Engineer: The target is a bacterial glyoxalase-like domain-containing protein.

Target sequence: MRRRVSGAASSVVVMSDEEGASTAPRAVPGVQVVIDCADPHAQAEFWAAALGYEVEDVEPLARRMLEAGYATDADVLERGGVLVWRDAAAARDPGGMRPRLYLQRVPEPKSVKNRVHLDLHVGPERVDAEVSRLEALGAARAGEGRQGPQRWVVMTDPEGNELCVS

Starting minibinder sequence: GERYKKVPYEGLSPEDKAMQKFLEDVFDMAEEELDKAKAEGKSKTTVNTLQTAKDELKRQLDNIIFNNSYFGLRR

Co-folded model of the target and the binder:
């Protein structure tokens, strides 16, 4: 097959990141966060709302790739009247400064605590309000911690991925 | 400008030539849609999505030329 258009096209779009150093060999790589999930679109919506990011609008390019035969109906779906990739979504910082999120569908369910998680920093006076806001978006409170004067709340996203609010 | 690549493509394996062609075609599509989106005053989200795609495709094309690298599936 000339290409695995569904996977390749989706992966190509979501691999975007900060360009590396001009003449130096890869001394400072760009960073993107990838979240494996069962429902990349719902997860992209949650994390975009949580972080003040935007869910990427892939419809113009995805439609062109369908018309050209680089994608097929198996690569896409319609969600709320908008064409999206079936197995991936992405969310980006509108200011361009924070790392892009790539949400990718995988067949494996989460079964153990993650060894990596995101910390959402809102400041101590805003933690309780932020926890309530995240619960309304579909997160769940899972615990809390304290170290000296520092306090944080542990939550899970809608698919059980751990995050902290502090 | 000229073609995105500076190295003659005859020096690439058949798999790398096919990937180069795919990336070039999708880059051209992204560029055309980006220009159209700007001209039509589409949202910043739409414009930024297309710009991100175009930048990443360029990065991957550069990797084929300089490192003969492959885009890896993240799983």
């Amino acid at each position: 097959m000339r290409r695995r258009v569904s996977g390749a096209a989706s992966s190509v779009v979501v691999m975007s990141d900060e360009e590396g150093a001009s003449t130096a060999p890869r001394a400072v790589p760009g960073v993107q966060v990838v979240i494996d999930c069962a429902d990349p679109h719902a997860q992209a919506e949650f994390w975009a709302a949580a972080l003040g990011y935007e869910v990427e609008d892939v419809e113009p390019l995805a439609r062109r790739m369908l018309e050209a035969g680089y994608a097929t109906d198996a690569d896409v779906l319609e969600r709320g009247g908008v064409l999206v990739w079936r197995d991936a979504a992405a969310a980006r910082d509108p200011g361009g400064m924070r790392p892009r999120l790539y949400l990718q569908r995988v067949p494996e369910p989460k079964s153990v605590k993650n060894r990596v998680h995101l910390d959402l920093h809102v400041g101590p006076e805003r933690v309780d309000a932020e926890v309530s806001r995240l619960e309304a978006l579909g997160a769940a409170r899972a615990g809390e911690g304290r170290q000296g004067p520092q306090r944080w709340v542990v939550m899970t996203d809608p698919e059980g991925n751990e995050l902290c609010v502090s | 400008g000229e073609r995105y690549k500076k190295v003659p493509y005859e020096g690439l394996s058949p798999e790398d030539k096919a990937m180069q062609k795919f990336l070039e075609d999708v880059f051209d599509m992204a560029e055309e849609e980006l220009d159209k989106a700007k001209a039509e005053g589409k949202s910043k989200t739409t414009v930024n999505t297309l710009q991100t795609a175009k930048d990443e495709l360029k990065r991957q094309l550069d990797n084929i030329i300089f490192n003969n690298s492959y885009f890896g599936l993240r799983r």

Analyst: All structures and outcomes here are computed predictions, judged at the binding interface, and none is measured.

Engineer: Binder Phe22 rests against target Val5, Ala8, Met65 and Tyr70, and binder Leu50 against target Pro60. Would I regret ordering p.Phe22Lys with p.Leu50Met?

Analyst: Probably; predicted binding gets far worse, so the starting design remains the parent sequence. The mutant has no reliable pose. A charged lysine likely suits that greasy patch poorly, though the methionine may share the blame.

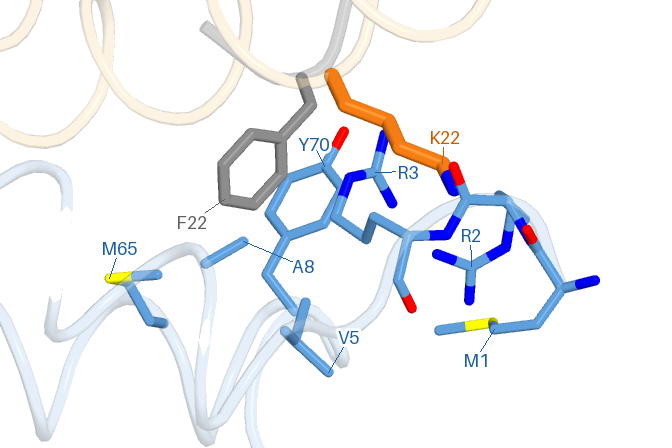
The p.Phe22Lys change is overlaid on the parent pose, with the old side chain gray, the new one orange and target residues, including Met65 and Tyr70, blue. Here and below, any dashes link polar atoms that lie close in one sampled model; only those that persist from model to model count as bonds in the text.

Engineer: Binder Val26 sits against target Leu61 and Met65. Characterise the effect of p.Val26Glu on binding.

Analyst: Very unfavourable: predicted binding suffers badly, and no dependable pose emerges. Glutamate probably has to shed water beside these nonpolar side chains, with no partner for its charge.

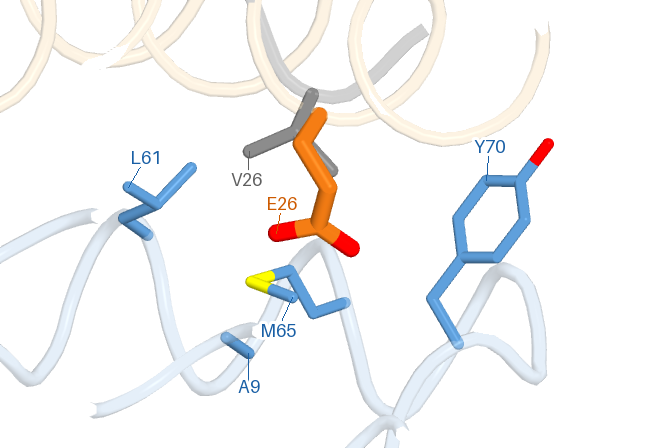
The p.Val26Glu change is shown with target Leu61, Met65 and Tyr70.

Engineer: Binder Glu56 grazes target Val12, Ser16 and Asp17, while binder Leu57 leans on that valine. In the model, does p.Glu56Arg with p.Leu57Met tighten or loosen the complex?

Analyst: It loosens the modelled complex greatly, leaving the binder's placement uncertain. The charge reversal or the loss of leucine's branched shape could be responsible, but this mutant cannot separate them.

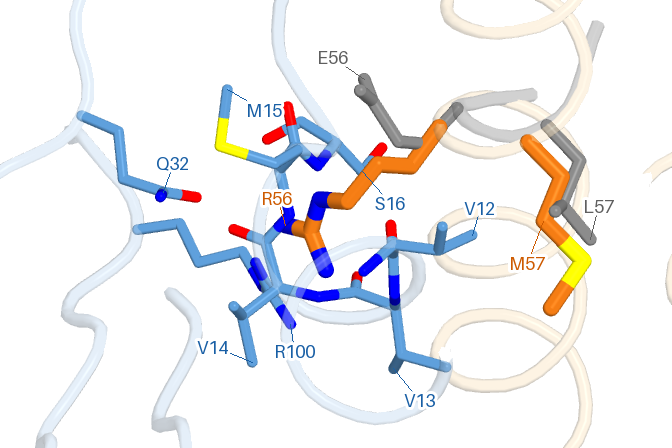
The p.Glu56Arg and p.Leu57Met changes appear with target Val12, Met15 and Ser16.

Engineer: Binder Glu33 lies against target Pro60 and Arg64, forming a salt bridge with the arginine. Would I regret ordering p.Glu33Asp with p.Phe22Ala, at the ring touching target Val5, Ala8, Met65 and Tyr70?

Analyst: Probably; binding is predicted to be much worse, with no trustworthy pose, so the parent sequence stands. Both changes shorten a side chain: alanine presumably leaves a gap, and aspartate may fall short of the arginine.

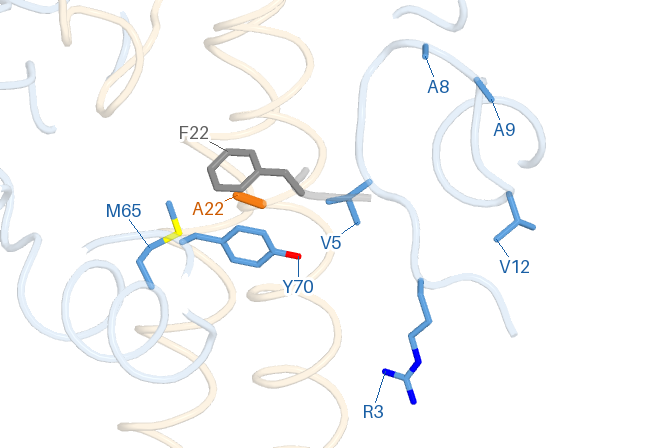
The p.Phe22Ala change is shown with target Val5, Ala8, Met65 and Tyr70.

Engineer: Characterise p.Glu56Tyr, at the binder glutamate that skims target Val12, Ser16 and Asp17.

Analyst: Favourable: predicted binding improves, and this mutant becomes the parent sequence. The pose shifts, the tyrosine only brushes target Ser11 and Val12, and binder Leu57 loses its packing against that valine. These contacts do not explain the gain.

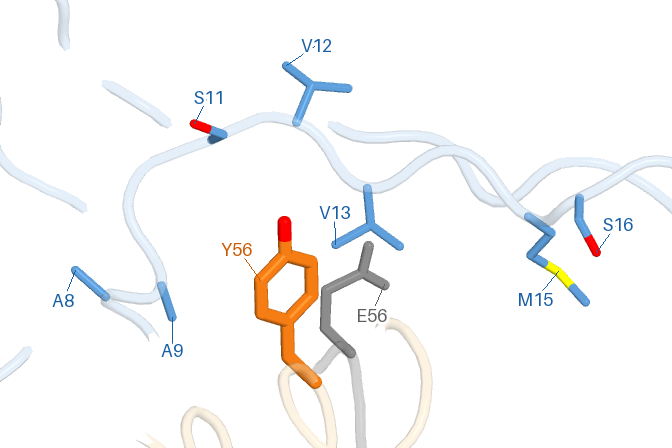
The p.Glu56Tyr change appears with target Ser11, Val12, Met15 and Ser16.

Engineer: Does p.Glu33Asp alone tighten or loosen the modelled complex? That binder glutamate touches target Pro60 and pairs with target Arg64.

Analyst: It loosens the predicted complex severely, and no convincing pose remains. Aspartate keeps the charge but is one methylene shorter, so I infer that this position needs reach, both for the salt bridge and for packing.

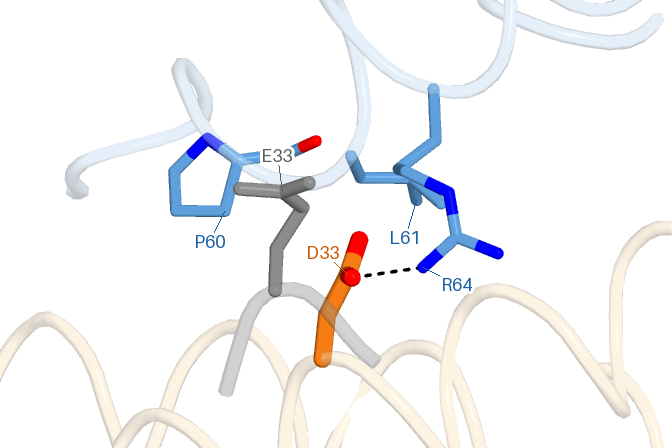
The p.Glu33Asp change is shown with target Pro60, Leu61 and Arg64.

Engineer: Binder Thr45 rests on target Glu54, and binder Thr52 hydrogen-bonds to target Arg92. Is p.Thr45Val with p.Thr52Asn something I'd regret ordering?

Analyst: No, it improves predicted binding, and both changes enter the parent sequence. In a shifted pose, the valine still meets target Glu54, while the asparagine lies against target Arg92 without the hydrogen bond. Valine replaces threonine's hydroxyl with a methyl and may be easier to bury, but neither change can be credited alone.

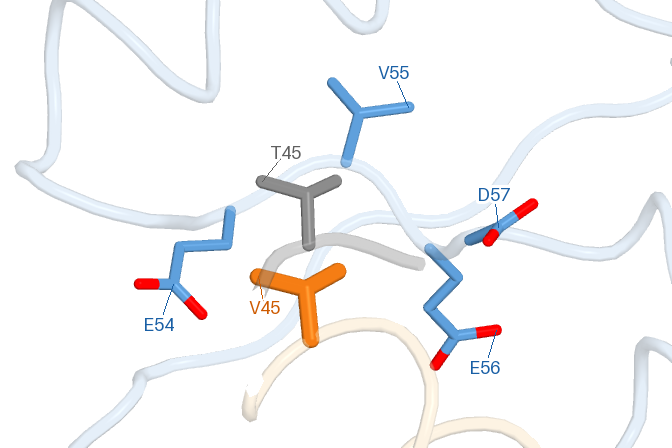
The p.Thr45Val change appears with target Glu54 through Asp57.

Engineer: Binder Glu32 forms a salt bridge with target Arg64, and binder Leu50 contacts target Pro60. Characterise p.Glu32Thr with p.Leu50Lys.

Analyst: Strongly unfavourable: computed binding falls sharply, and the binder cannot be placed reliably. Threonine cannot make the salt bridge, and lysine brings a charge to a nonpolar contact, so either could contribute.

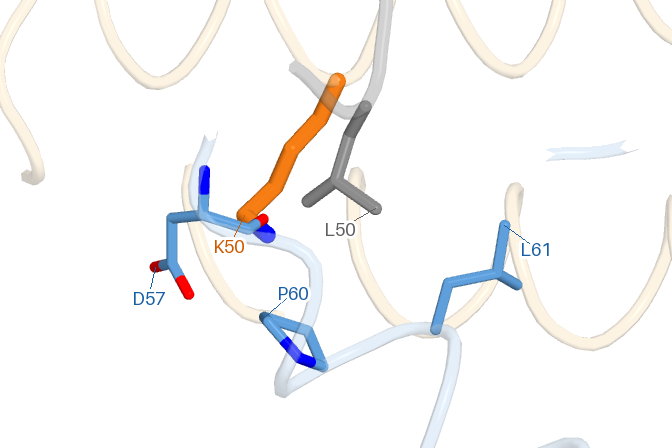
The p.Leu50Lys change is shown with target Asp57, Pro60 and Leu61.

Engineer: Binder Val45 and Asn52 lie against target Glu54 and Arg92, respectively. Does p.Val45Glu with p.Asn52Gly tighten or loosen the modelled complex?

Analyst: It loosens the modelled complex, so neither change is kept. The new glutamate still meets target Glu54, and binder Asn48 gains a hydrogen bond to that residue, but the glycine hardly reaches target Arg92. Repulsion between the acids is a plausible cost, and glycine may also make the helix less stable.

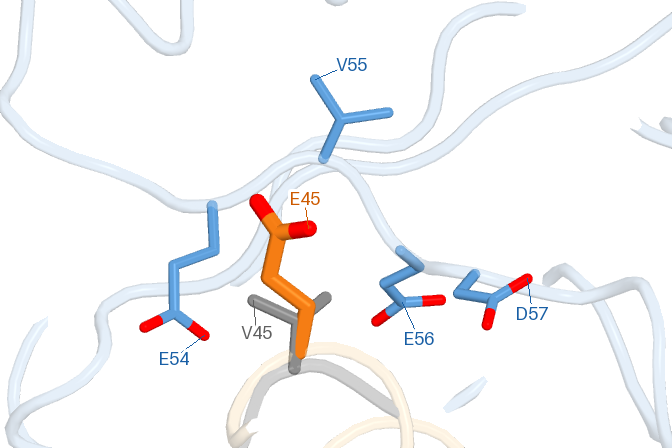
The p.Val45Glu change appears with target Glu54 through Asp57.

Engineer: Binder Met29 spans target Arg64, Met65 and Tyr70, while binder Asp55 just brushes target Gly20. Would I regret ordering p.Met29Leu with p.Asp55Asn?

Analyst: Not really; predicted binding is about the same, and the parent sequence stays. The leucine keeps target Arg64 and Met65 but loses Tyr70, and the asparagine still grazes target Gly20. Binder Phe22, Val26 and Thr49 gain packing against target Val5, Tyr70 and Val58, respectively, which may compensate.

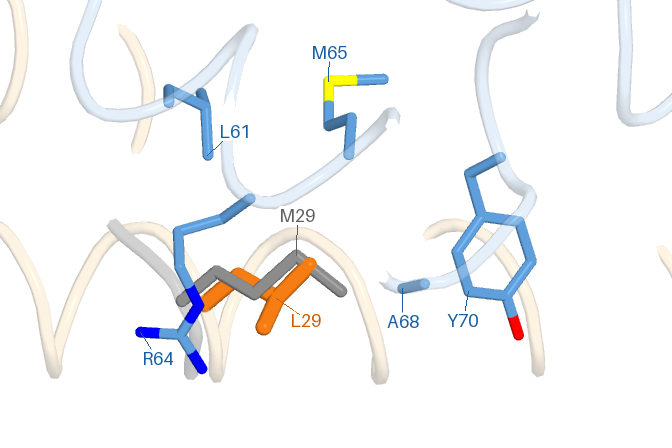
The p.Met29Leu change is shown with target Arg64, Met65 and Tyr70.

Engineer: Binder Gly72 sits in a loop, with no lasting target contact. Characterise the effect of p.Gly72Arg.

Analyst: Neutral: predicted binding is essentially unaltered, and the change is not kept. Arginine finds no steady partner either, which probably explains why its bulk and charge matter so little.

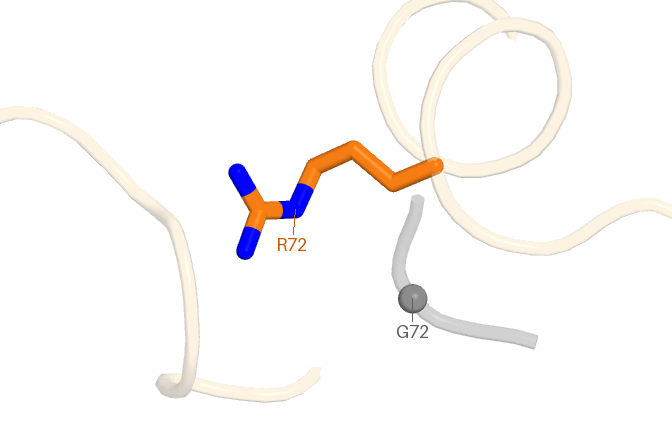
The p.Gly72Arg change appears with no target residue near enough to draw.

Engineer: Does p.Val26Phe, at the binder valine touching target Leu61 and Met65, tighten or loosen the modelled complex?

Analyst: It loosens the predicted complex. The ring meets the same residues, but the pose shifts. Together with the glutamate mutant, this suggests a site suited to a small nonpolar side chain, where extra bulk costs less than charge.

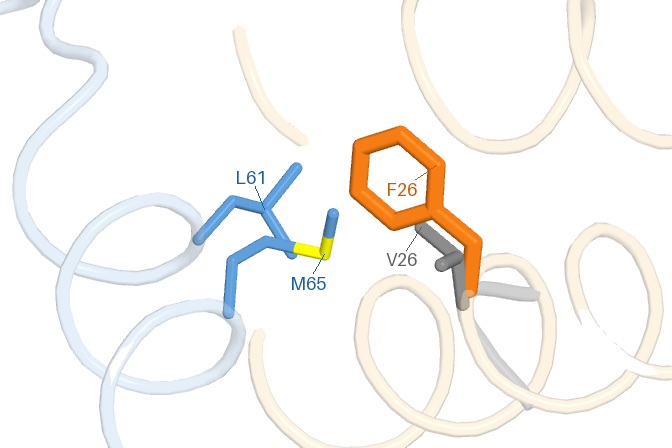
The p.Val26Phe change is shown with target Leu61 and Met65.

Engineer: In the parent sequence, binder Phe22 now rests on target Met65 and Tyr70. Is p.Phe22Leu something I'd regret ordering?

Analyst: Probably; expected binding is far worse, with no credible pose. Leucine is also hydrophobic, so the site seems to need phenylalanine's larger, flat ring. That fits the lysine and alanine mutants too, although each carries another change.

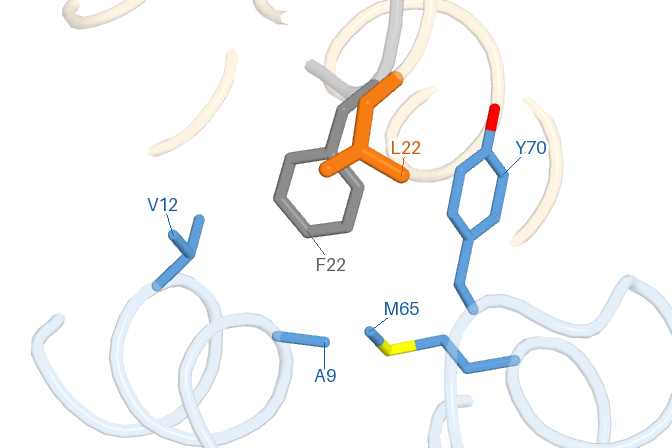
The p.Phe22Leu change appears with target Ala9, Val12, Met65 and Tyr70.

Engineer: Binder Val26 contacts target Leu61 and Met65, and binder Glu33 contacts target Pro60 and Arg64. Characterise p.Val26Arg with p.Glu33Asp.

Analyst: Very unfavourable: modelled binding suffers greatly, and the pose is unresolved. The aspartate is already very costly alone, so the arginine's share is unknown, though a long, charged side chain seems ill suited to that nonpolar site.

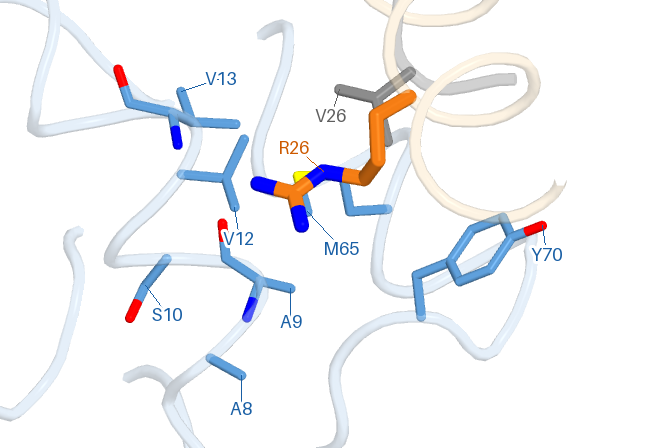
The p.Val26Arg change is shown with target Ala9, Val12, Met65 and Tyr70.

Engineer: Binder Tyr56 now lies against target Met15 and Ser16, and binder Arg59 skims target Gly20. Does p.Tyr56Leu with p.Arg59Lys tighten or loosen the modelled complex?

Analyst: It loosens the computed complex drastically, leaving no reliable pose, so the parent sequence holds. Losing the tyrosine's broad surface is a reasonable suspect, since introducing it alone helps, but the lysine cannot be excluded.

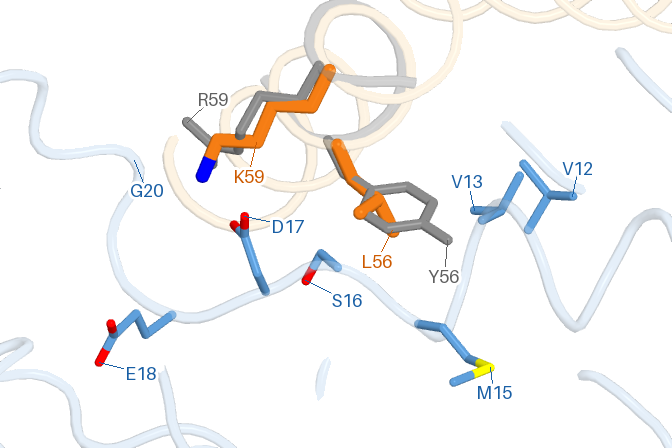
The p.Tyr56Leu and p.Arg59Lys changes appear with target Met15, Ser16 and Gly20.

Engineer: Would I regret ordering p.Val45Ile with p.Asn52Gly, where the binder's valine touches target Glu54 and its asparagine touches target Arg92?

Analyst: Not really; predicted binding is roughly unchanged, and neither change is carried forward. Isoleucine keeps the contact with target Glu54, while glycine scarcely touches target Arg92. This points to glutamate as the likelier problem in the earlier mutant with this glycine, although the pose here is different, which weakens the comparison.

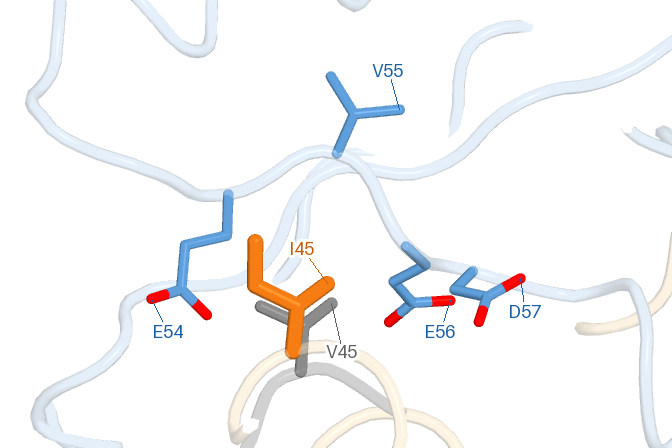
The p.Val45Ile change is shown with target Glu54 through Asp57.

Engineer: Binder Arg59 only grazes target Gly20, and binder Asn67, in a loop, has no stable target contact. Characterise p.Arg59Tyr with p.Asn67Ser.

Analyst: Favourable: predicted binding improves, and both join the parent sequence. Neither new side chain holds a steady target contact, but the pose shifts. Binder Ser69 gains a backbone hydrogen bond with target Gln32, and binder Tyr70 gains packing and a backbone hydrogen bond with target Arg100. The benefit may be indirect, through the loop's placement, and could come from either change or both.

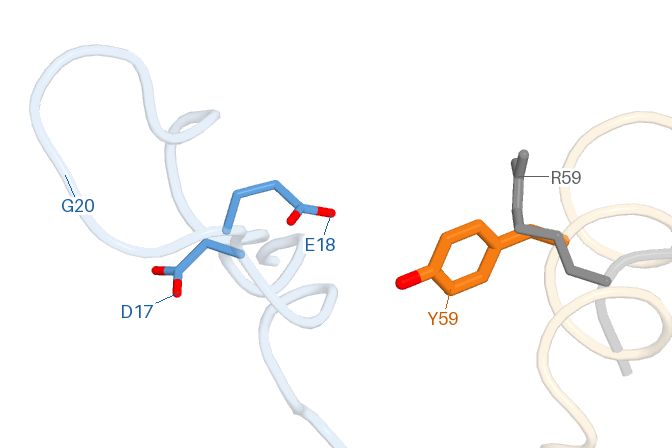
The p.Arg59Tyr change appears with target Asp17, Glu18 and Gly20.

Engineer: Binder Glu32 has its salt bridge with target Arg64. Does p.Glu32Gln tighten or loosen the modelled complex?

Analyst: It loosens the modelled complex and is not kept. A hydrogen bond replaces the salt bridge, and the pose shifts. Binder Arg74 gains a hydrogen bond to target Gln104, but binder Ser69 loses its bond with target Gln32, and binder Phe71 loses its packing against target Met65 and Trp85. Glutamine is about glutamate's size, so the charge probably matters.

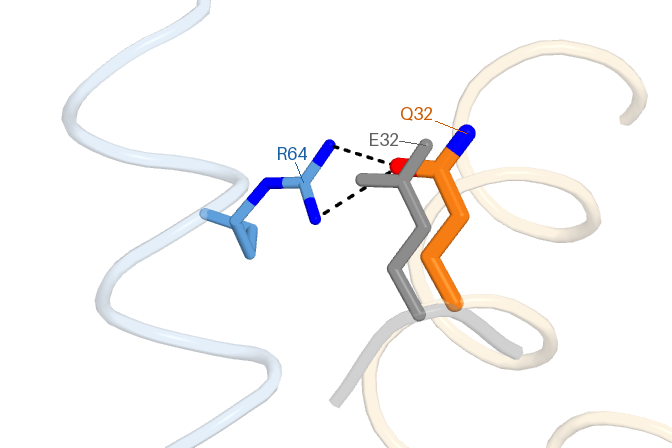
The p.Glu32Gln change is shown with target Arg64.

Engineer: Which design comes out best overall?

Analyst: The one carrying p.Thr45Val, p.Thr52Asn, p.Glu56Tyr, p.Arg59Tyr and p.Asn67Ser. Its predicted binding is far better than the starting design's, and its interface is modelled with confidence.

Its sequence is: GERYKKVPYEGLSPEDKAMQKFLEDVFDMAEEELDKAKAEGKSKVTVNTLQNAKDYLKYQLDNIIFSNSYFGLRR

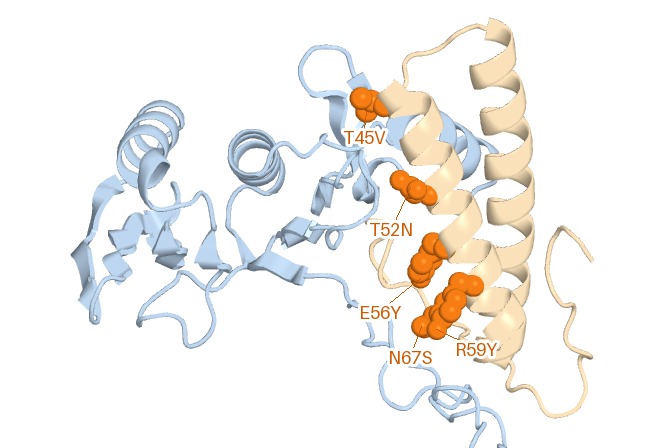
The whole final complex shows the target in pale blue, the binder in pale orange and the side chains that differ from the start as orange spheres.

Engineer: What does this target want from a binder?

Analyst: The predictions favour a nonpolar face on the binder's first helix, covering target Leu61, Met65 and Tyr70. On the binder, that means an aromatic ring at Phe22, a compact side chain at Val26 and a hydrophobic one at Met29, where leucine appears tolerable. Beside them, binder Glu32 and Glu33 pair with target Arg64, the first apparently needing its charge and the second its length.

On the second helix, they favour valine or perhaps isoleucine at binder position 45, and tyrosine at 56, although contacts leave the tyrosine's role uncertain. Binder Thr46 and Thr49 hydrogen-bond to target Asp57, while binder Leu50 and Asn52 meet target Pro60 and Arg92. In the loop, binder Phe71 and Leu73 cover target Met65 and Trp85, and binder Arg74 pairs with target Asp87, though no mutant tests those loop positions.

The predictions argue against charge or bulk at binder position 26, removing the ring at 22, neutralising 32 or shortening 33. With less certainty, because the changes come in pairs, they also disfavour an acid at 45, lysine at 50, and leucine or arginine at 56.